# Fitting a nanobody to a Mor domain protein

The binder covers a mostly helical surface of a Mor transcription activator domain-containing protein from Alphaproteobacteria, where alanines and larger hydrophobic side chains lie among charged ones.

Target: MSEQLSHDLIALLGDGAFIALVEAFGGTRVYIPVTPDADHEIAAAIGTDMAHRLGQRYAPAVLRIPLARAFRARHYRAKGLSNAQIARALGITESGVDKLFARMDDKPVKGSAQLSLDI

Starting nanobody: QLQLVESGGGLVQPGGSLRLSCEASGFPVKNLRMYWYRQAPGKQRELVAFILLRGVTDYADSVKGRFTISRDNAKNTVYLQMNSLRPEDTAIYYCVTHAYLNYEFGDYWGKGTPVTVSS

The two are predicted to dock like this:
């Protein structure tokens, strides 16, 4: 499990495009071409600009896209999802969600309008 | 430029139904996480329903079993079917997505469509 790859992808793509990438392809291998066109599955998921950034940084390569469960859980909580909703979104148990949040240094606050504007 | 336009709100009697639409332009809805929020006068905005990239859906407990979110990629539109409406469902309903466009990360909100449930 490469925490470094998740960190590098977040730095390269930003939070929004990273979330889109891992929601679409998490846990799978994706081929990164030198010049992804608009029809490429990555460009369809994260936009052509971000797909080009992946190509510039990694191509040609096959990347194993991280599941990024902890990052996704924080994102969903900031959007107001309950632990039950986060569990269903991640495909894990509510107990698994509880464990994810218990391990975090900085636990997110559920569902405030101010927090929803911070992303 | 991504724009979201809600429609379908109005006045309806208790027990009635409405279908809200959120038409996206400037980006394919199949690649958007879509959230419906509502805000009643004098109350905080609350999450009602969502649909994620891989089609995962969920609902606030107060609407579960009565509301259904769906996506129509051909029309670039997300729907909220609201059945068995109650006076407490009265609110302005907003569709919201989170996207990284033009090197900017942000929430994109529609202007809202008012729903009034009253006899």
């Amino acid at each position: 499990m490469s925490e470094q790859l998740s960190h590098d992808l977040i730095a390269l793509l930003g939070d929004g495009a990273f979330i889109a990438l891992v929601e679409a392809f998490g846990g799978t291998r994706v081929y990164i071409p030198v010049t992804p066109d608009a029809d490429h599955e990555i460009a369809a998921a994260i936009g052509t600009d971000m797909a080009h950034r992946l190509g510039q940084r990694y191509a040609p390569a096959v990347l194993r896209i991280p599941l990024a469960r902890a990052f996704r859980a924080r994102h969903y909580r900031a959007k107001g999802l309950s632990n039950a909703q986060i569990a269903r979104a991640l495909g894990i148990t509510e107990s698994g969600v509880d464990k994810l949040f218990a391990r975090m240094d900085d636990k997110p606050v559920k569902g405030s309008a101010q927090l929803s504007l911070d992303i | 430029q991504l724009q979201l336009v809600e429609s379908g709100g109005g006045l309806v009697q208790p027990g009635g139904s409405l279908r809200l639409s959120c038409e996206a332009s400037g980006f394919p809805v199949k690649n958007l996480r879509m959230y419906w929020y509502r805000q009643a006068p004098g109350k905080q905005r609350e999450l009602v329903a969502f649909i994620l990239l891989r089609g995962v859906t969920d609902y606030a407990d107060s609407v579960k079993g009565r509301f259904t979110i769906s996506r129509d990629n051909a029309k670039n539109t997300v729907y909220l079917q609201m059945n068995s409406l109650r006076p407490e469902d009265t609110a302005i309903y907003y569709c919201v997505t989170h996207a990284y466009l033009n090197y900017e990360f942000g929430d994109y909100w529609g202007k809202g469509t008012p729903v009034t449930v009253s006899s």

All structures are modelled, and all binding effects are predicted from them rather than measured. Numbering is sequential along each chain, with no antibody scheme. Each round modifies the incumbent, the best design so far.

## Round 1

Q: Weaker or stronger: the binder with F50Y/D107W?

A: Much weaker, by prediction. In the incumbent, Phe50 in CDR2 rests against target Leu81 and Gln85, and Asp107 in CDR3 forms a salt bridge with target Lys79. The variant cannot be placed reliably, so neither substitution can be singled out.

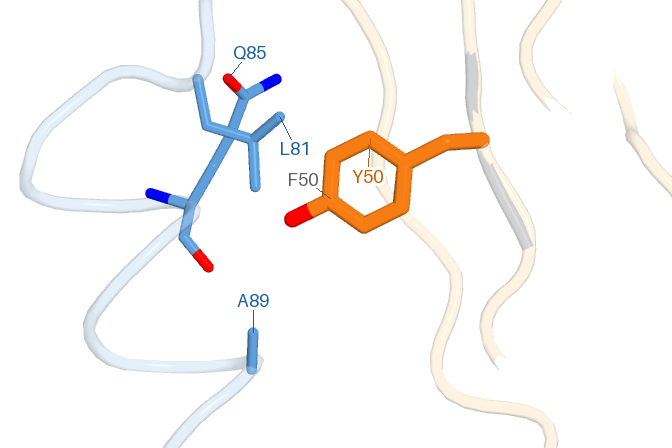
F50Y laid onto the earlier pose, with the old side chain gray, the new one orange, and target Leu81, Gln85 and Ala89 blue. Throughout, dashed lines are the polar contacts of just the one model drawn; some don't hold up in repeat predictions, and the text doesn't count them.

## Round 2

Q: Does the R33L/D107Y variant hold the target more tightly?

A: Seemingly not; its predicted grip loosens sharply. Replacing Arg33 in CDR1 and Asp107 removes salt bridges to target Glu23 and Lys79. That may matter, but no dependable model shows the new contacts.

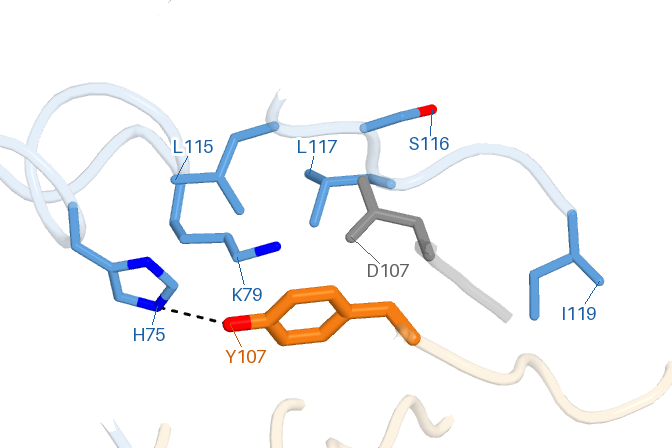
D107Y with target His75, Lys79 and Leu117.

## Round 3

Q: Compared with the incumbent, does Y35Q/L52Y/H98L improve binding?

A: No, predicted binding declines steeply. The incumbent's Tyr35 and His98 lean on target Lys79, and its Leu52 meets target Tyr76. All three CDRs change together, and the resulting pose is too uncertain to explain the loss.

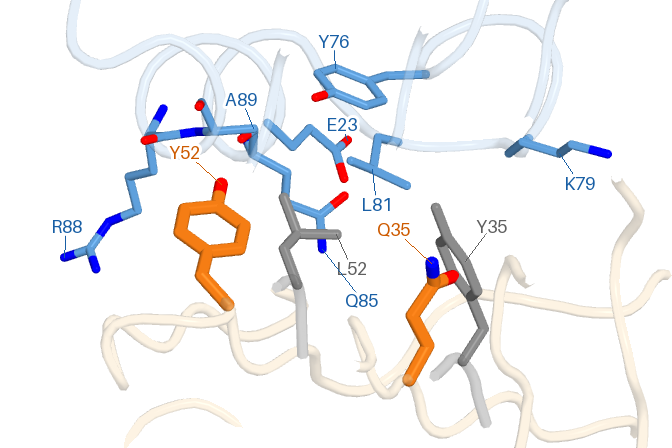
L52Y and Y35Q with target Tyr76, Lys79 and Leu81.

## Round 4

Q: Suppose R33S is introduced. What happens to binding?

A: It likely improves greatly, and this variant becomes the incumbent. Binder Arg33 presses against target Glu23 in a salt bridge, whereas Ser33 hydrogen-bonds to it. A small hydroxyl side chain may satisfy the carboxylate without the cost of fitting in a long, flexible arginine.

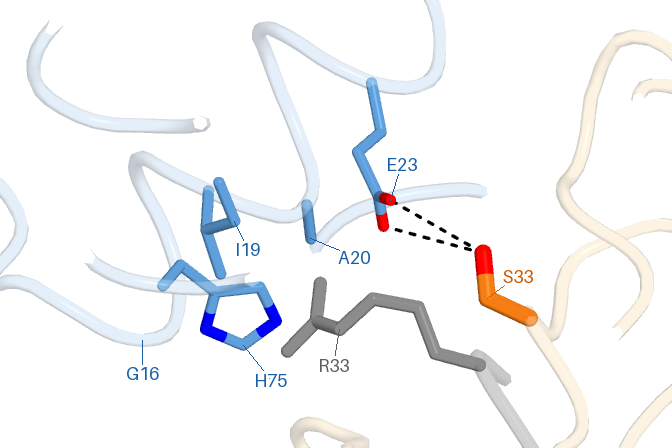
R33S with target Ile19, Ala20 and Glu23.

## Round 5

Q: What's the likely effect of L53I/R54Q?

A: Likely a large loss in binding. In CDR2, Ile53 keeps leucine's contact with target Glu23 but not Ala24. Binder Arg54 hydrogen-bonds to the target backbone at Ala24 and Gly26, while the shorter Gln54 only grazes target Glu23. Losing those bonds plausibly contributes.

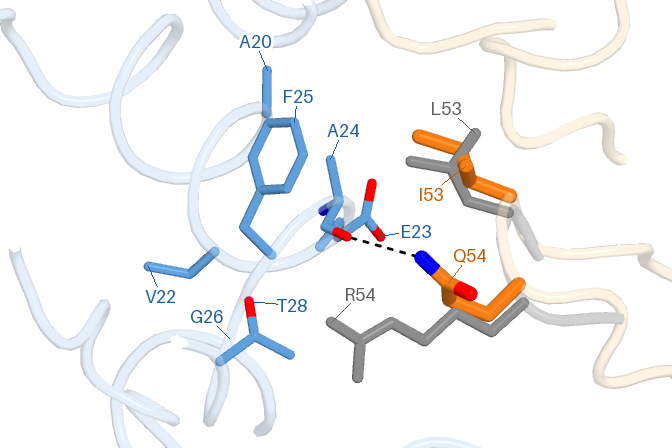
R54Q and L53I with target Glu23, Ala24 and Gly26.

## Round 6

Q: Weaker or stronger: the binder with L53V/H98F?

A: Stronger, by prediction, and both substitutions are kept. Val53 retains target Glu23 and releases Ala24; Phe98 in CDR3 retains target Lys79 and releases His75. Binder Arg54 now packs against target Ala24, and binder Val56 and Asp58 against target Arg88. CDR2 may sit better, though neither substitution earns separate credit.

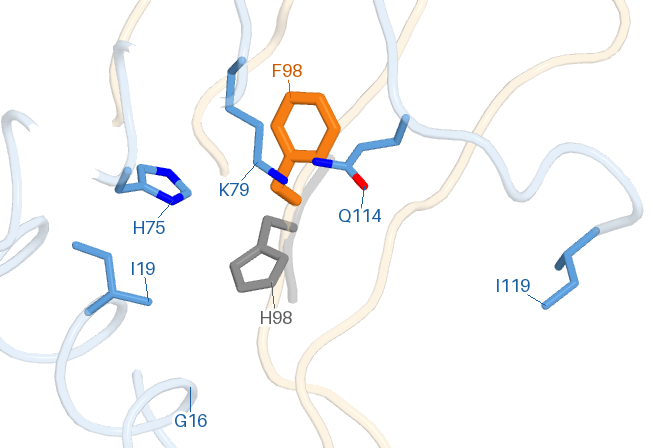
H98F with target Ile19, His75 and Lys79.

## Round 7

Q: Does the T57Y variant hold on more tightly?

A: Seemingly not; its modelled grip stays similar, and Thr57 remains. Either residue at this CDR2 position bonds to target Arg88 through its backbone, which probably explains the tolerance.

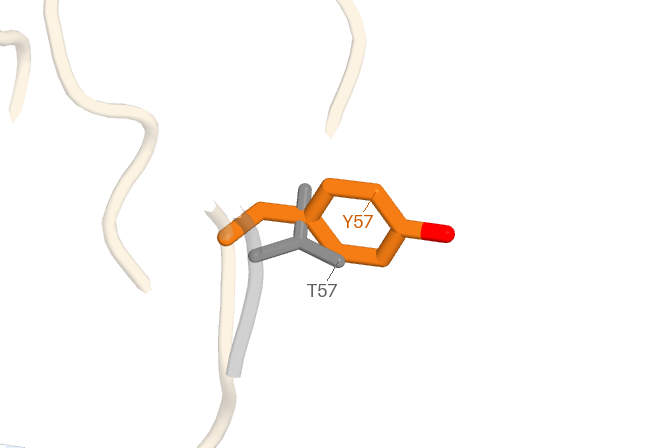
T57Y, with no target residue near enough to draw.

## Round 8

Q: Does R54L improve on the incumbent's binding?

A: No, computed binding declines. Binder Arg54 lies against target Ala24 and hydrogen-bonds to the Gly26 backbone. Leucine's side chain cannot donate that bond and only brushes target Glu23 and Ala24, suggesting that reach and polarity matter here.

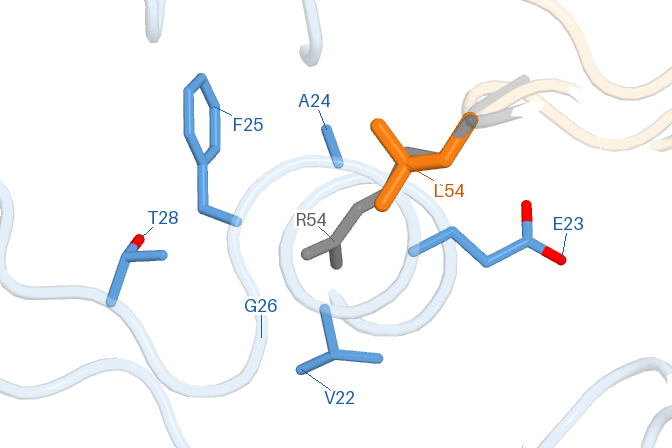
R54L with target Glu23, Ala24 and Gly26.

## Round 9

Q: Suppose the binder receives D58Q/F98Y. What happens to binding?

A: It probably weakens greatly. Gln58 in CDR2 keeps aspartate's contacts with target Gln85 and Arg88, adding a hydrogen bond to the latter. Tyr98 touches target His75 as well as Lys79. These gains do not explain the result, although packing lost by binder Val53, Val56 and Tyr100 might.

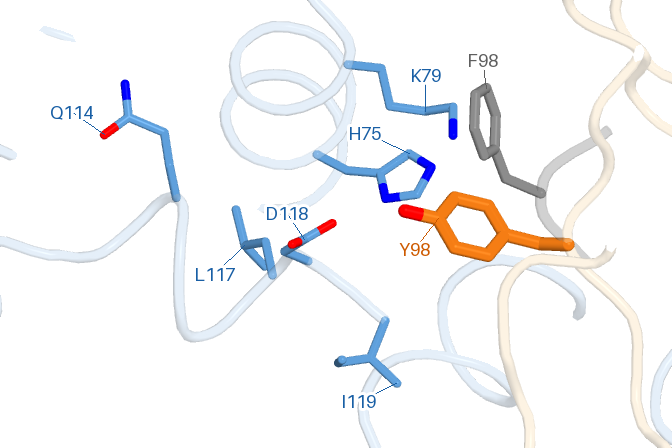
F98Y with target His75 and Lys79.

## Round 10

Q: What's the likely effect of K30R/Y100F/Y103N?

A: Likely a gain in binding, and all three enter the incumbent. In CDR3, Asn103 keeps tyrosine's contact with target Asp49 and adds a hydrogen bond. Phe100 covers the same largely nonpolar patch as Tyr100: target Gly16, Ala17, Ile46 and Met50. Binder position 30 makes no lasting contact either way. The new bond may help, but its share is not isolated.

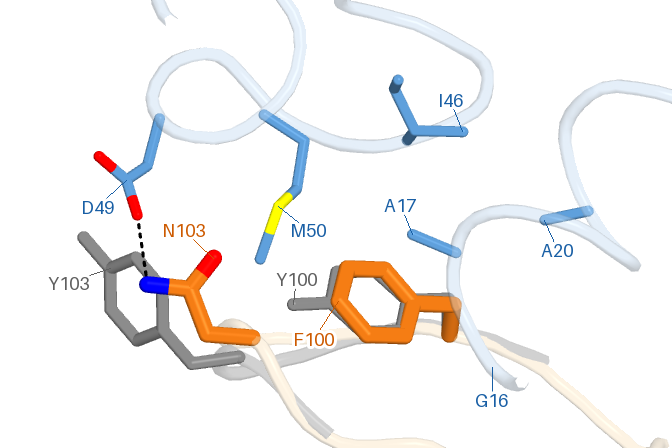
Y100F and Y103N with target Ile46, Asp49 and Met50.

## Round 11

Q: Weaker or stronger: the binder with S33L/D58P?

A: Far weaker, by prediction, with no trustworthy pose. Leucine cannot reproduce serine's hydrogen bond to target Glu23, and proline may distort CDR2 where Asp58 meets target Gln85 and Arg88. Either could contribute.

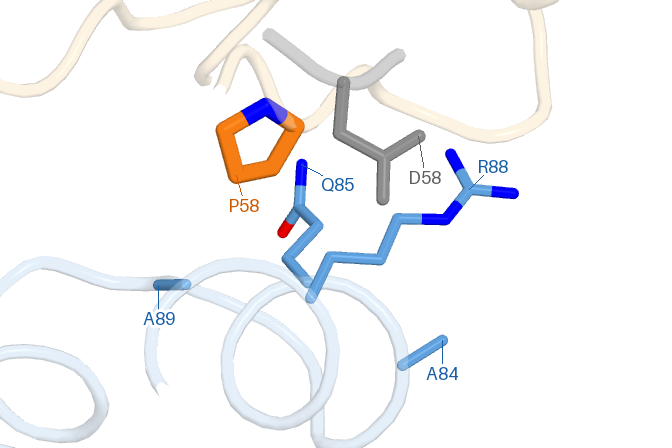
D58P with target Gln85 and Arg88.

## Round 12

Q: Does the V53H/V56Y/D58W variant grip more tightly?

A: Seemingly not; its predicted hold is much looser. The incumbent's three compact side chains touch target Glu23, Gln85 and Arg88. Three aromatic replacements may crowd CDR2, but their placement is unresolved.

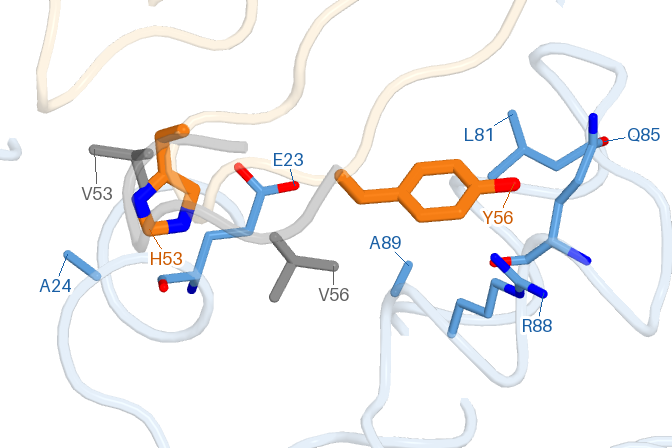
V53H and V56Y with target Glu23, Gln85 and Arg88.

## Round 13

Q: Compared with the incumbent, does R54Q/F100Y bind better?

A: No, predicted binding declines. Gln54 gives up arginine's packing against target Ala24 and Phe25 and its bond to Gly26, leaving only glancing contacts. Tyr100 keeps phenylalanine's partners, so position 54 is the likelier cause, though the added hydroxyl could also cost something.

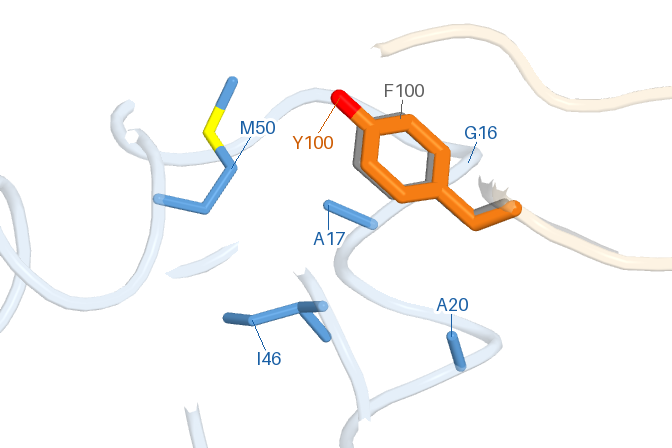
F100Y with target Gly16, Ala17, Ile46 and Met50.

## Round 14

Q: Suppose F27S/N31L/R54Y is introduced. How does binding respond?

A: It probably weakens sharply. In CDR1, Ser27 loses a faint touch on target Ala44, while Leu31 gains packing on target Ala44 and Ala45. Tyr54 keeps arginine's packing but bonds to the target backbone at Ala24 instead of Gly26. These contacts hardly explain so large a loss.

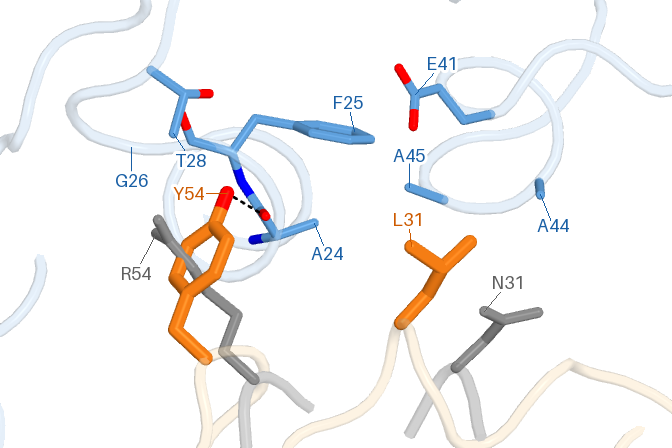
R54Y and N31L with target Ala24, Gly26, Ala44 and Ala45.

## Round 15

Q: What's the likely effect of D58F?

A: Likely a loss in binding. Phenylalanine meets target Gln85 and Arg88 as aspartate does, but hydrogen bonds vanish between binder Ser33 and target Glu23, and between the binder's Tyr59 backbone and target Gln85. The ring may shift the binder, and it removes a negative charge beside target Arg88.

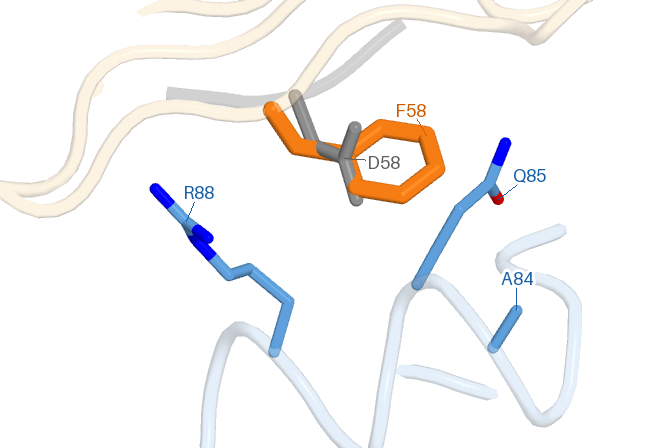
D58F with target Ala84, Gln85 and Arg88.

## Round 16

Q: Weaker or stronger: the binder with F27V/F50Q/T57D?

A: Much weaker, as modelled. Gln50 keeps target Leu81 but loses Gln85, Asp57 drops the backbone bond to target Arg88, and Val27 no longer skims target Ala44. Removing an aromatic face may loosen CDR2, though the effects cannot be separated.

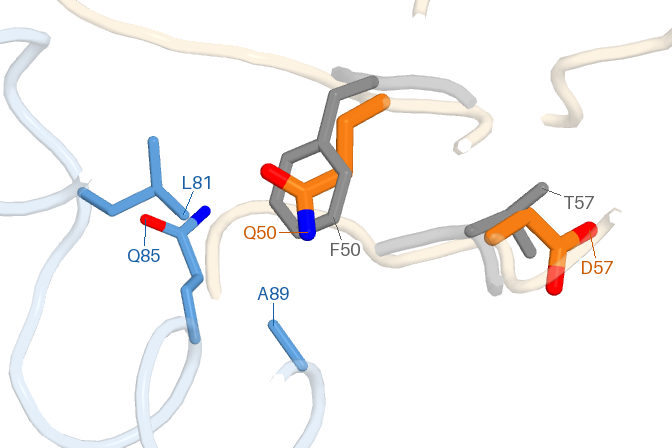
F50Q and T57D with target Leu81, Gln85 and Ala89.

## Round 17

Q: Does the V53T/Y59L variant hold the target more firmly?

A: Seemingly not; its computed grip loosens. Thr53 trades valine's packing on target Glu23 for a hydrogen bond to that residue's backbone. Leu59 loses tyrosine's backbone bond to target Gln85, and binder Thr57 loses its own to target Arg88, suggesting that this end of CDR2 shifts.

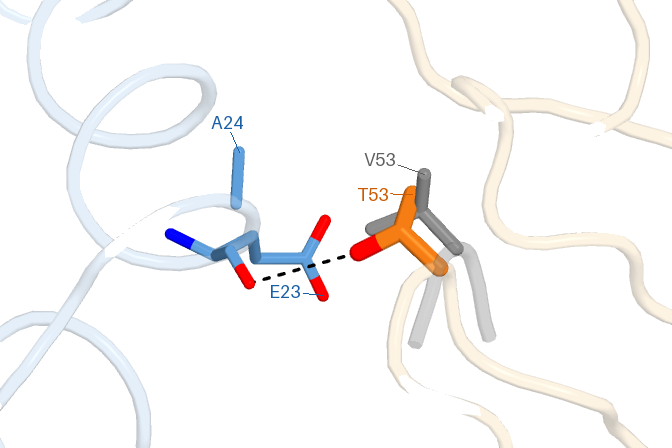
V53T with target Glu23 and Ala24.

## Round 18

Q: Does D107E improve on the incumbent's binding?

A: No, predicted binding is on a par, and Asp107 stays. Glutamate keeps the charge but loses the salt bridge to target Lys79, so that particular pairing seems dispensable.

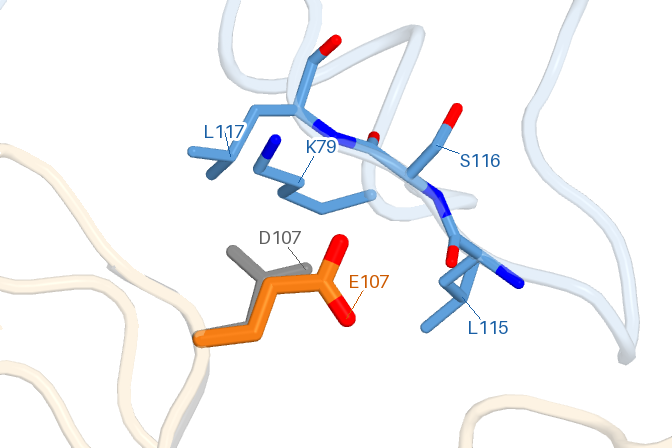
D107E with target Lys79 and Leu117.

## Round 19

Q: Suppose V53Y is introduced. What happens to binding?

A: Probably little change, and Val53 stays. Tyrosine rests on target Ala24 instead of Glu23, apparently exchanging one modest contact for another.

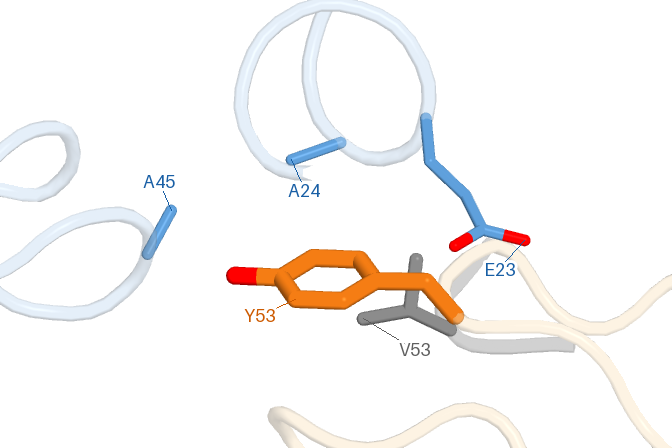
V53Y with target Glu23, Ala24 and Ala45.

## What this target wants

The top-ranked variant comes from round 10 and carries K30R/R33S/L53V/H98F/Y100F/Y103N. It is predicted to bind far better than the start, with a confidently modelled interface.

Its sequence: QLQLVESGGGLVQPGGSLRLSCEASGFPVRNLSMYWYRQAPGKQRELVAFILVRGVTDYADSVKGRFTISRDNAKNTVYLQMNSLRPEDTAIYYCVTFAFLNNEFGDYWGKGTPVTVSS

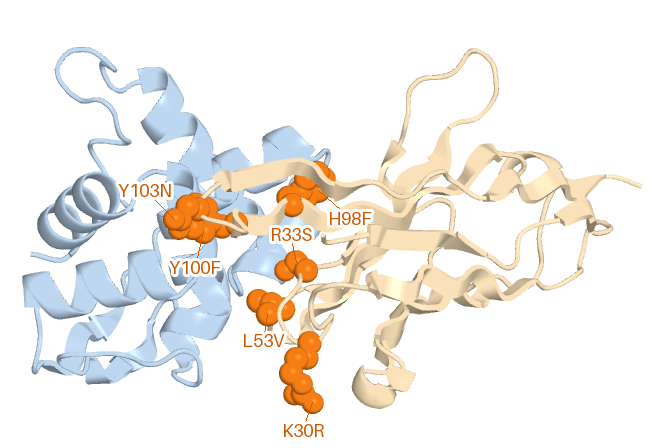
The final complex, with the target pale blue, the binder pale orange and side chains that differ from the start as orange spheres.

The clearest predicted preference is for a small hydrogen-bond donor, serine, at binder position 33, facing target Glu23. In CDR2, the predictions favor Arg54 reaching the target's Gly26 backbone and compact, acidic Asp58 beside target Gln85 and Arg88. Combined substitutions also suggest keeping the binder's aromatic Phe50 and the backbone bonds of Thr57 and Tyr59.

In CDR3, the favored design sets Phe98 against target Lys79, Phe100 over the target's nonpolar Ile46 and Met50, and polar Asn103 beside target Asp49, though none is tested alone. Binder positions 53 and 57 each tolerate tyrosine, and 107 tolerates glutamate.

The predictions argue against replacing the binder's Arg54 or Asp58 and, less directly, against leucine at 33 or several bulky additions to CDR2 at once. A new contact is worth judging by what the rest of the interface loses.